What a dehydrogenase surface asks of a small binder, one mutation at a time

The target is an NAD(P)-dependent dehydrogenase of the short-subunit alcohol dehydrogenase family, from Pseudomonadota.

Target sequence: MANLAGKVALVTGGGQGVGQGIALALASEGVAVTITGRTLAKVEETARLITERGGKALPLVGNVKDAADLAAMVDQTVTTFGGLDILVNNAQEVPLGKLEDVTDEAFMAGFESGPLATRRLMKLARPHMAARGGGTIFNLCSSAGIRWDMAGYGAYAAVKQAIRSLTRAAAAE

Starting binder: MDFDLEDESFEKETDNGISFSLKRNSDLNPIELFYSADEEDEESIKFFAKIIIEILRQRFEKGKKGFFVNVELVFDDDDDDD

The predicted pose of the binder on its target:
Amino acid sequence: MANLAGKVALVTGGGQGVGQGIALALASEGVAVTITGRTLAKVEETARLITERGGKALPLVGNVKDAADLAAMVDQTVTTFGGLDILVNNAQEVPLGKLEDVTDEAFMAGFESGPLATRRLMKLARPHMAARGGGTIFNLCSSAGIRWDMAGYGAYAAVKQAIRSLTRAAAAE
Amino acid sequence: MDFDLEDESFEKETDNGISFSLKRNSDLNPIELFYSADEEDEESIKFFAKIIIEILRQRFEKGKKGFFVNVELVFDDDDDDD
Repeated sequence: MANLAGKVALVTGGGQGVGQGIALALASEGVAVTITGRTLAKVEETARLITERGGKALPLVGNVKDAADLAAMVDQTVTTFGGLDILVNNAQEVPLGKLEDVTDEAFMAGFESGPLATRRLMKLARPHMAARGGGTIFNLCSSAGIRWDMAGYGAYAAVKQAIRSLTRAAAAE
Repeated sequence: MDFDLEDESFEKETDNGISFSLKRNSDLNPIELFYSADEEDEESIKFFAKIIIEILRQRFEKGKKGFFVNVELVFDDDDDDD
């Protein structure tokens, strides 16, 4: 059985839902976890749950659409835990609504929080992962509460395909 | 878990409506995980997290460098409940 103890992870959107579940599971395996999100109370709750169970957690408030926040997420993870082995790109703004009704701002927020943030974090994480012999990156596209047969799916579908394409391109490089 | 990352594909559906599949077309392509459950509840999230942990265990056990996973998650209610 491979031992994950001593690995270091950064989980975006880790204050609730799937991101919280991943953060808790990683910590239970001995992984030191940075939990990020926009809501302080949510990321602190995830961190509290981890430390109550004997794990290592670093809660950080940050917006994945903000390049400086992304850099701080990686920098503080490495400073606090000594490296980065696992990146979970989970944070996402979902631009719901009919394609003609979705505002330009909502449309762009979907791309900023998904594909662009994913690209930026992969670039920031790469040198730290290489220094530790390589790492693992999970790029998540959640459809929670959304059915493929619902009107208003088109803008989010575009965001999902962009993330998939970036993951494939990164794997090829 | 019953899957092996070295396999080209793996699919499973549980009795409670959770399903997932893993595909790997070549060593250069990412692993693609599709995960589906009826609801985003604690049980489905925990099961998803176990899959993530097993992928990591197999990745680090085998010693491969650079590993990318694209994950598509679907949490659906029945179409008729809208």

Every structure and every effect on binding described here is computed from models, and none of it has been tested at the bench.

Is binding to the target enhanced by the variant with leucine in place of Pro30 and isoleucine in place of Phe68? In the starting binder, strand residue Pro30 packs on the target's Thr167, Arg168 and Ala171. Phe68, on another strand, packs on the target's Met122, Ile137, Ala170 and Ala171.

Prediction: No, essentially unaltered. The starting binder stays the current lead. Leu30 keeps Arg168 and Ala171, while Ile68 loses Met122 but picks up Thr167. One greasy side chain replaces another at both positions, which probably explains the small effect.

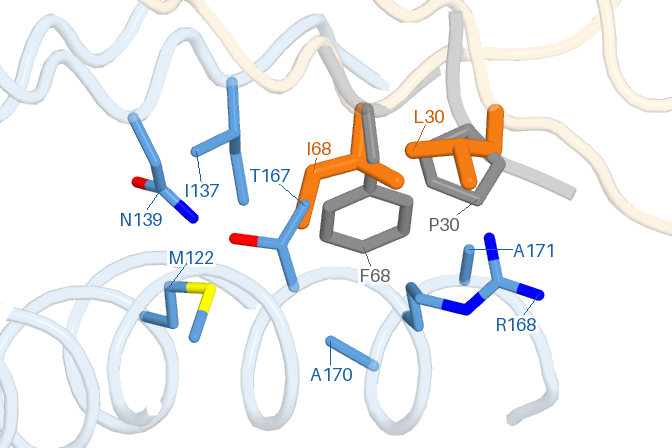
Leucine in place of Pro30 and isoleucine in place of Phe68, with old side chains gray, new ones orange and target residues including Met122, Ile137, Thr167 and Arg168 blue. These views use one predicted model apiece and draw its polar contacts as dashes; the text goes by what most predictions agree on, which may be fewer bonds.

Predict the outcome of tyrosine in place of Leu28 and alanine in place of Asn70 on complex formation with the target. Leu28 sits in a loop, just grazing the target's Ala171 and Ala172. Asn70 is a strand residue resting on the target's Arg164 and Thr167.

Prediction: Complex formation is expected to be unaffected, so the lead is unchanged. Tyr28 now packs on Arg168 and Ala172, and Ala70 keeps only Thr167. A gain at one position may offset a loss at the other, though the pair cannot show this.

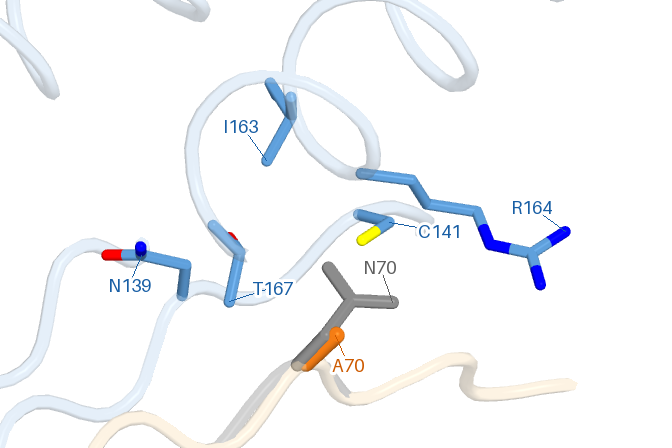
Alanine in place of Asn70, near the target's Arg164 and Thr167.

Is alanine in place of both Leu28 and Val69 likely to make the binder stickier toward the target? Leu28 touches the target only lightly. Val69 packs on the target's Phe138, and its backbone hydrogen-bonds with Ile137 and Asn139.

Prediction: No, likely unchanged, and the current lead stands. In the model Ala69 has only slight contact with Ile137 and Thr167, and its backbone bonds are gone. The contacts do not explain why so visible a loss costs so little.

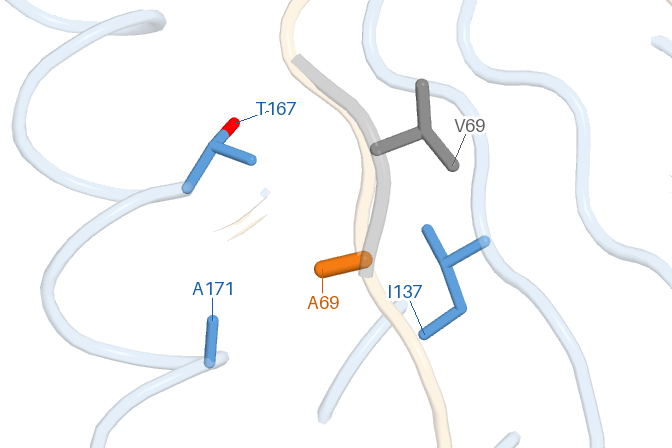
Alanine in place of Val69, with the old binder laid onto the new pose, near the target's Ile137, Thr167 and Ala171.

Kindly let me know what you would expect aspartate in place of Glu32 and isoleucine in place of Asp76 to do to the strength of binding, if anything. Glu32 forms salt bridges with the target's Arg164 and Arg168, and Asp76, in a loop, forms one with Arg147.

Prediction: Probably nothing, and the lead carries on as it was. Asp32 still pairs with Arg168 but is too far from Arg164, plausibly because its side chain is shorter. Ile76 has no charge to offer Arg147 and only brushes Ile146. Neither lost salt bridge seems to matter much here.

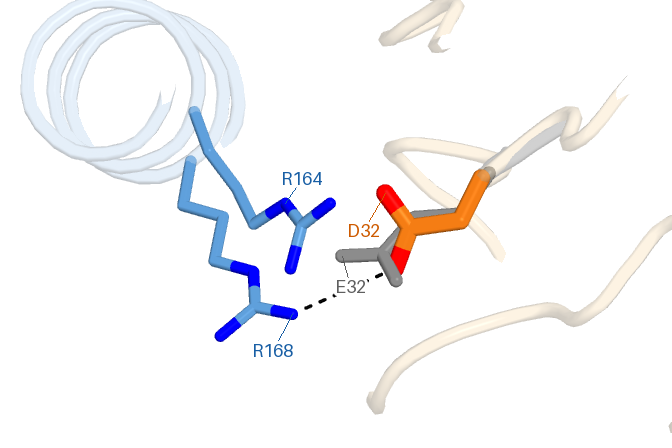
Aspartate in place of Glu32, beside the target's Arg164 and Arg168.

Comment on whether tyrosine in place of Glu32 and methionine in place of Ile52 favours or disfavours binding to the target. Glu32 again starts with its two arginine partners. Ile52, on the binder's helix, packs on the target's Phe138.

Prediction: It does neither, and the current lead remains. Tyr32 gives up the salt bridges and packs on Arg164 instead. Met52 keeps Phe138 and adds the target's Ile22 and Val88, a reasonable result for a long, apolar side chain among apolar neighbours.

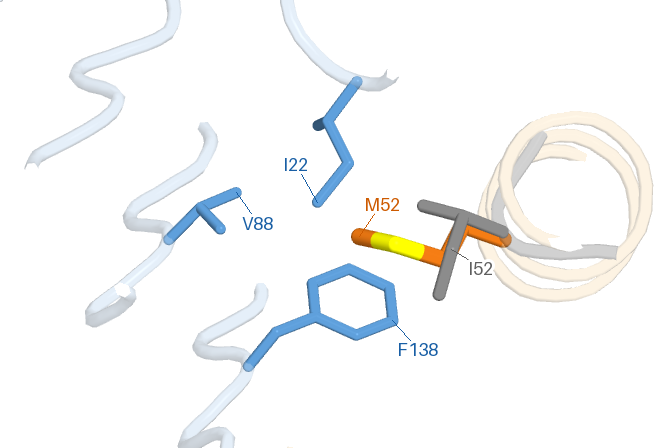
Methionine in place of Ile52, near the target's Ile22, Val88 and Phe138.

Is binding to the target enhanced by the variant with leucine in place of Glu40 and valine in place of Ile45? Glu40 is a loop residue in marginal contact with the target's Gly17 and Val18. Ile45, on the helix, packs on the same two residues.

Prediction: No, essentially unaltered, so the lead is kept. Val45 has looser contact with Gly17, Val18 and Gly21, as its smaller size might suggest, and Leu40 merely skims Val18. This edge of the interface appears to tolerate some trimming.

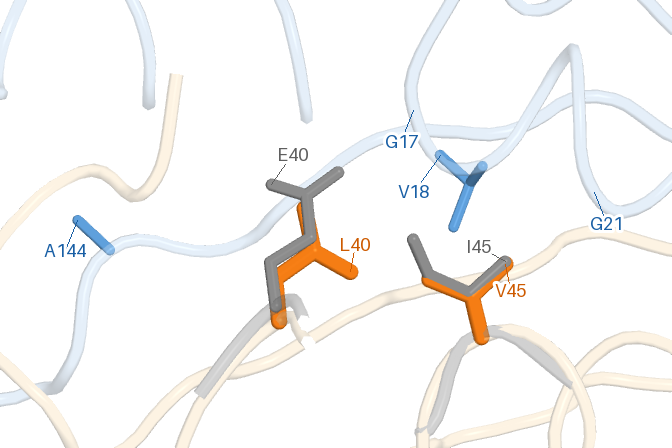
Valine in place of Ile45 and leucine in place of Glu40, near the target's Gly17, Val18, Gly21 and Ala144.

Predict the outcome of tryptophan in place of Phe60 and threonine in place of Gly66 on complex formation with the target. Phe60, toward the end of the helix, packs on the target's Leu4, Lys7 and Ile86. Gly66 lies in a loop and has only faint contact with Gly134 and Gly135.

Prediction: Complex formation is expected to be favoured, by a large margin, and this variant becomes the current lead. Trp60 keeps all three partners and adds Asp85, Gly135 and Thr136. The side chain of Thr66 hydrogen-bonds to the backbone of Gly135 and also packs on Ile137. The likely reason is added aromatic surface, a new polar contact, or both; the two mutations are not separated.

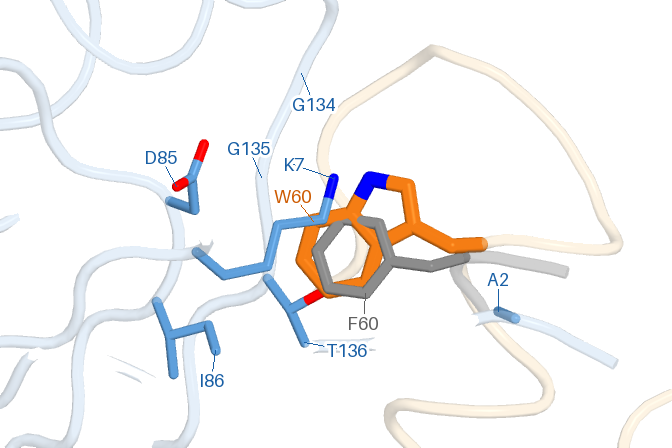
Tryptophan in place of Phe60, near the target's Lys7, Asp85, Ile86, Gly135 and Thr136.

Is glutamine in place of Thr66, together with phenylalanine in place of Val71, likely to make the binder stickier toward the target? Thr66 holds the contacts just described. Val71 is a strand residue that packs on the target's Leu140, its backbone hydrogen-bonding with Asn139 and Cys141.

Prediction: No, likely far less sticky, so the lead is retained. Gln66 loses the hydrogen bond and hardly meets Gly135. Phe71 shifts to Phe138 and keeps the backbone bond with Asn139 but not Cys141. Its bulk may disturb the strand, but either mutation could be responsible.

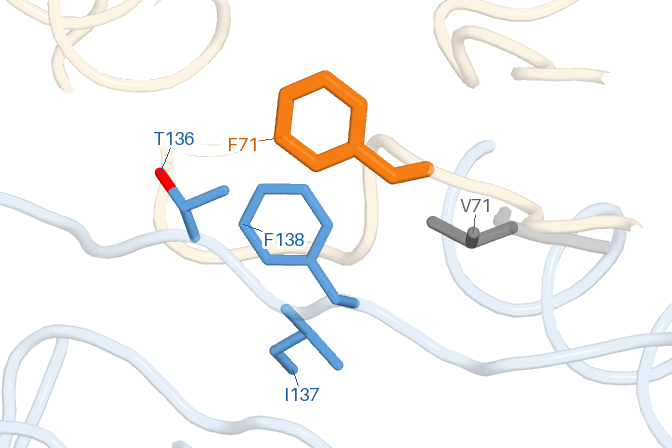
Phenylalanine in place of Val71, with the old binder laid onto the new pose, near the target's Thr136, Ile137 and Phe138.

Kindly let me know what you would expect glutamine in place of Glu32 and leucine in place of Phe48 to do to the strength of binding, if anything. Glu32 pairs with the target's Arg164 and Arg168. Phe48, on the helix, packs on Val18, Ile22 and Leu140.

Prediction: Probably nothing, and the lead holds. Gln32, being uncharged, cannot form a salt bridge and makes only passing contact with the two arginines. Leu48 keeps just Val18, yet it is still apolar, which may be enough in this greasy patch.

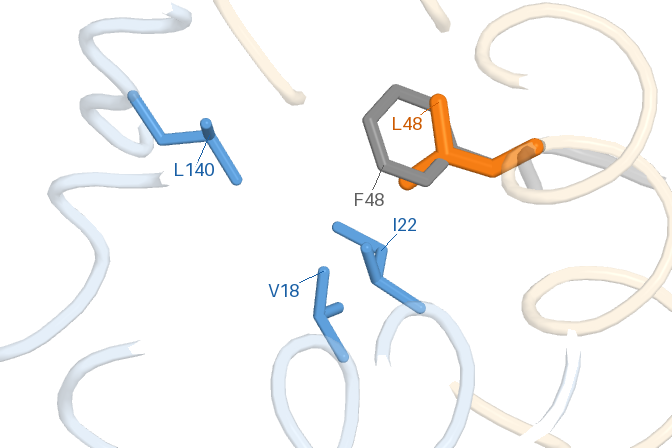
Leucine in place of Phe48, near the target's Val18, Ile22 and Leu140.

Comment on whether alanine in place of Leu56 and lysine in place of Arg59 favours or disfavours binding to the target. Both are helix residues. Leu56 packs on the target's Leu4, Ile86, Thr136 and Phe138. The side chain of Arg59 hydrogen-bonds to Thr136 and to the backbone of Gly134 and Gly135.

Prediction: It does neither, leaving the lead in place. Ala56 reaches only Leu4. Lys59 now hydrogen-bonds to the backbone of Gly133 and packs on Gly134 and Gly135, so a positively charged side chain still serves the glycine stretch.

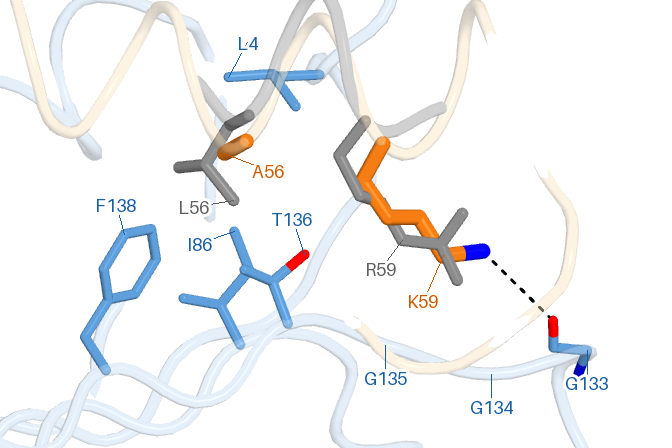
Alanine in place of Leu56 and lysine in place of Arg59, near the target's Leu4, Ile86, Gly133 to Thr136 and Phe138.

Is binding to the target enhanced by the variant with serine in place of Leu28 and lysine in place of Glu72? Leu28 has weak contact with the target's Ala172, and Glu72, on the strand, forms a salt bridge with Lys160.

Prediction: No, essentially unaltered; the lead does not change. Ser28 has no lasting contact with the target, and Lys72 sits near Arg164, a like charge. That would normally be unhelpful, so the contacts leave the neutral result unexplained.

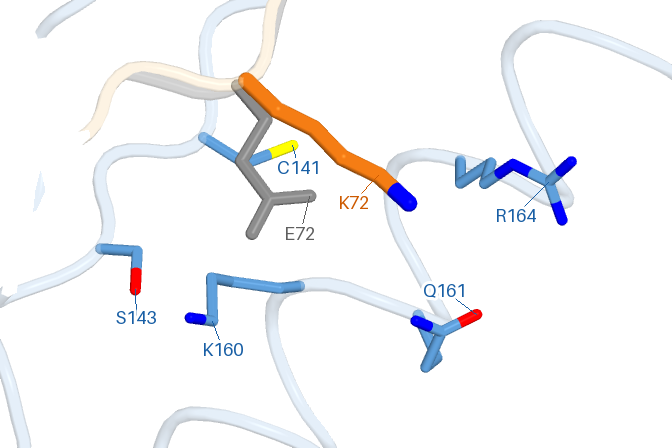
Lysine in place of Glu72, near the target's Lys160, Arg164 and Cys141.

Predict the outcome of glutamine in place of Arg57 and proline in place of Val71 on complex formation with the target. Arg57, on the helix, packs on the target's Leu4 and forms a salt bridge with Glu29. Val71 keeps its Leu140 packing and two backbone partners.

Prediction: Complex formation is expected to be disfavoured, and the lead survives. Gln57 swaps the salt bridge for a hydrogen bond to Glu29. Pro71 packs on Phe138, Asn139 and Leu140 but loses the backbone bond with Asn139, likely because proline has less capacity for such bonds. How much each mutation contributes is unclear.

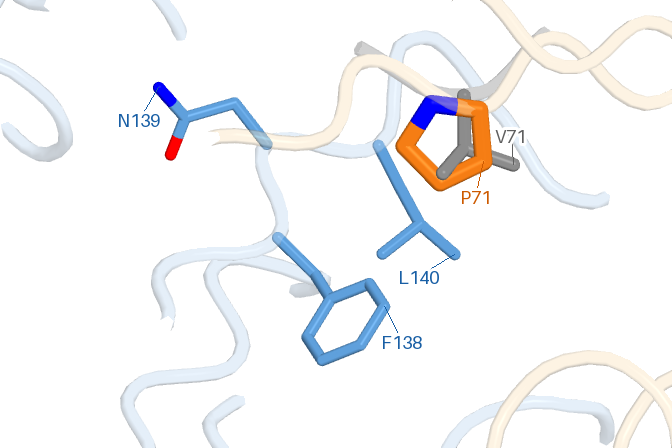
Proline in place of Val71, near the target's Phe138, Asn139 and Leu140.

Is arginine in place of Lys65, with leucine in place of Val71, likely to make the binder stickier toward the target? Lys65 is a loop residue lightly touching the target's Gly133, Gly134 and Gly135. Val71 is as before.

Prediction: No, likely less sticky, so the lead stays. Arg65 behaves much like the lysine. Leu71 keeps both backbone bonds and even adds Phe138, so the listed contacts do not account for the drop. The extra size at position 71 is a possible cause.

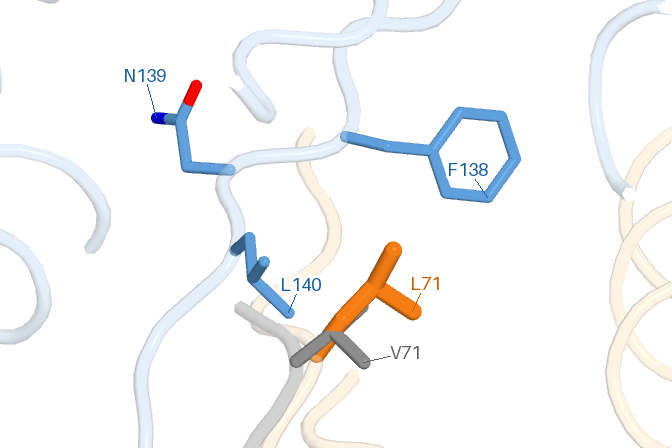
Leucine in place of Val71, near the target's Phe138, Asn139 and Leu140.

Kindly let me know what you would expect aspartate in place of Ile52 and glutamate in place of Phe75 to do to the strength of binding, if anything. Ile52 packs on the target's Phe138. Phe75, near the strand's end, packs on Val18 and Ala144, with a backbone hydrogen bond to Gly145.

Prediction: Probably weaken it, and severely; the lead is untouched. The model no longer places the binder reliably, so new contacts cannot be read. Two negative charges among apolar partners are the likely reason.

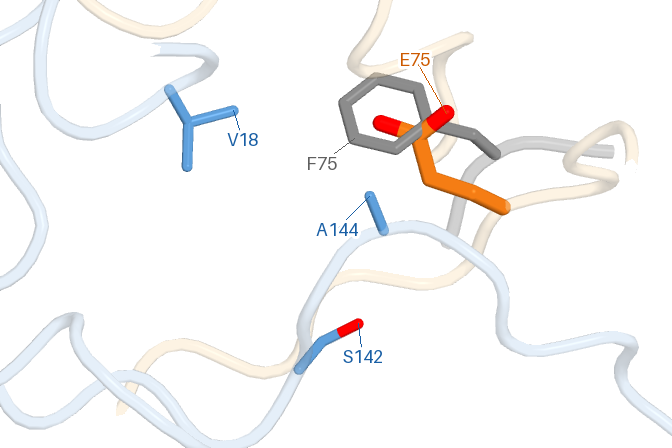
Glutamate in place of Phe75, near the target's Val18, Ser142 and Ala144.

Comment on whether arginine in place of Phe48 and phenylalanine in place of Leu56 favours or disfavours binding to the target. Phe48 packs on the target's Val18, Ile22 and Leu140, and Leu56 on Leu4, Ile86, Thr136 and Phe138.

Prediction: It disfavours binding, strongly, and the lead persists. Again the modelled pose is too uncertain to interpret. A charged arginine facing three apolar residues is a plausible culprit, but the bulkier Phe56 is not ruled out.

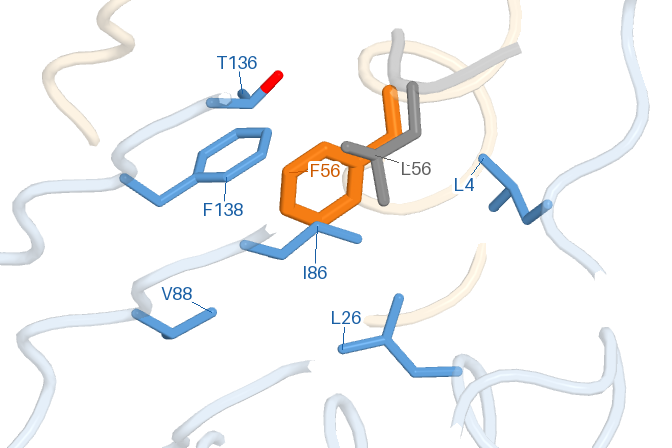
Phenylalanine in place of Leu56, near the target's Leu4, Ile86, Thr136 and Phe138.

Is binding to the target enhanced by the variant with leucine in place of both Lys65 and Asp77? Lys65 skims the target's glycine stretch, and Asp77, in the tail, comes close to Gly145.

Prediction: No, diminished, and the lead is kept. Leu65 still grazes Gly134 and Gly135, while Leu77 packs more fully on Gly145. The contacts do not explain the loss.

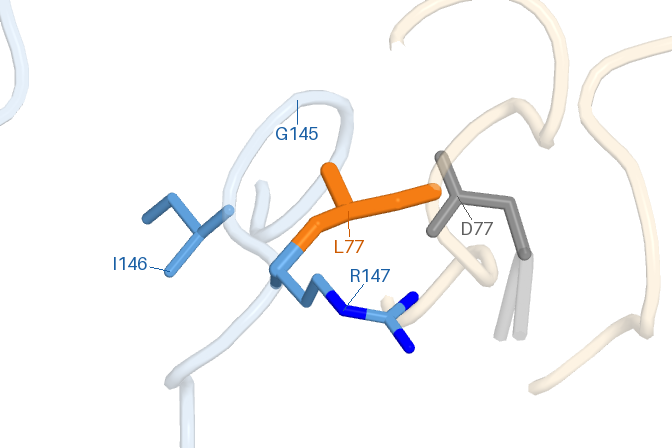
Leucine in place of Asp77, with the old binder laid onto the new pose, near the target's Gly145, Ile146 and Arg147.

Predict the outcome of phenylalanine in place of Pro30 and tyrosine in place of Phe68 on complex formation with the target. Pro30 packs on the target's Thr167, Arg168 and Ala171, and Phe68 on Met122, Ile137, Ala170 and Ala171.

Prediction: Complex formation is expected to be favoured, clearly though not dramatically, and this variant takes over as the current lead. Phe30 packs on Thr167 and Arg168, Tyr68 keeps all four of its partners, and nearby Leu28 now packs on Arg168. Aromatic surface beside the arginine may help, but the pair is not separated.

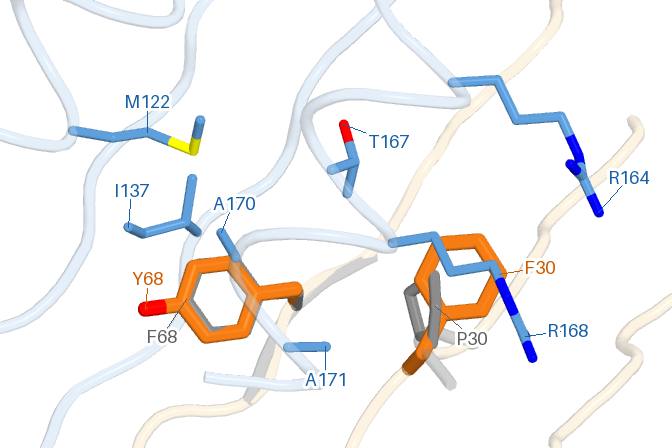
Phenylalanine in place of Pro30 and tyrosine in place of Phe68, near the target's Met122, Ile137, Thr167, Arg168 and Ala171.

Is alanine in place of both Glu72 and Leu73 likely to make the binder stickier toward the target? Glu72 forms a salt bridge with the target's Lys160. Leu73 packs on Leu140 and Ser142, its backbone hydrogen-bonding with Cys141 and Ser143.

Prediction: No, likely less sticky, so the lead is not replaced. Ala72 packs on Ser142 and Ser143, but Ala73 is left with faint contacts and no backbone bonds. Lost apolar surface at position 73 is a likely reason, since position 72 took a lysine without penalty in an earlier round.

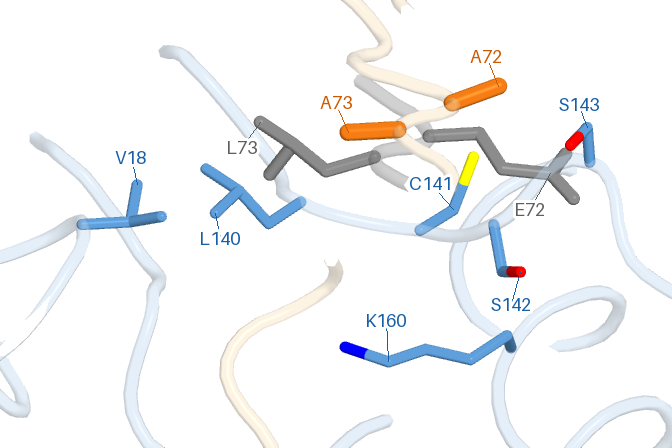
Alanine in place of Glu72 and Leu73, near the target's Val18, Leu140, Cys141, Ser142 and Lys160.

The overall best is therefore the lead from the round that brought in Phe30 and Tyr68, which also carries Trp60 and Thr66. It is predicted to bind far better than the starting binder.

Final binder: MDFDLEDESFEKETDNGISFSLKRNSDLNFIELFYSADEEDEESIKFFAKIIIEILRQRWEKGKKTFYVNVELVFDDDDDDD

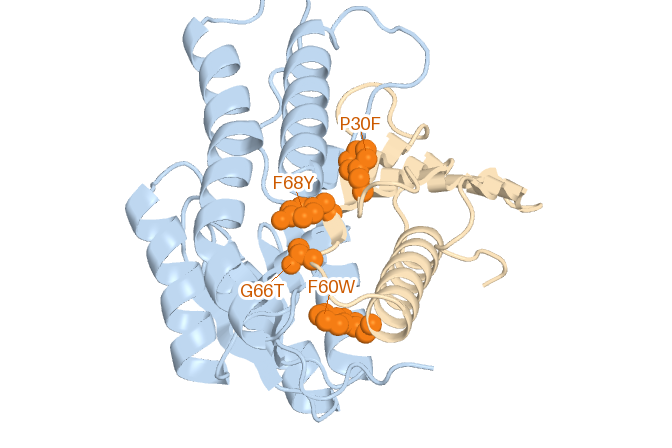
The whole final complex, with the target pale blue, the binder pale orange and the side chains that differ from the start shown as orange spheres.

What does this target want from a binder? The predictions favor two elements working together. The first is a helix with apolar side chains at 45, 48, 52, 53, 55 and 56, facing target residues such as Val18, Leu26 and Phe138. Smaller or reshaped apolar residues are tolerated at 45, 48, 52 and 56, but the rounds that put a charge at 48 or 52 fare very badly, each with a partner mutation that may share the blame. The second is a strand, residues 67 to 75, lying along the target's 135 to 145. Valine looks best at 71, where phenylalanine, proline and leucine all accompany a loss, and leucine looks worth keeping at 73.

The gains come with a broad aromatic at 60 and a small hydroxyl residue at 66, then with aromatics at 30 and 68, though neither pair has been split. Charge pairing looks less critical: Glu32 can become aspartate, tyrosine or glutamine with little predicted change. Position 28 is similarly forgiving. What the predictions advise against is charge in the apolar patch, a change of residue at 71, and leucines at 65 and 77 together.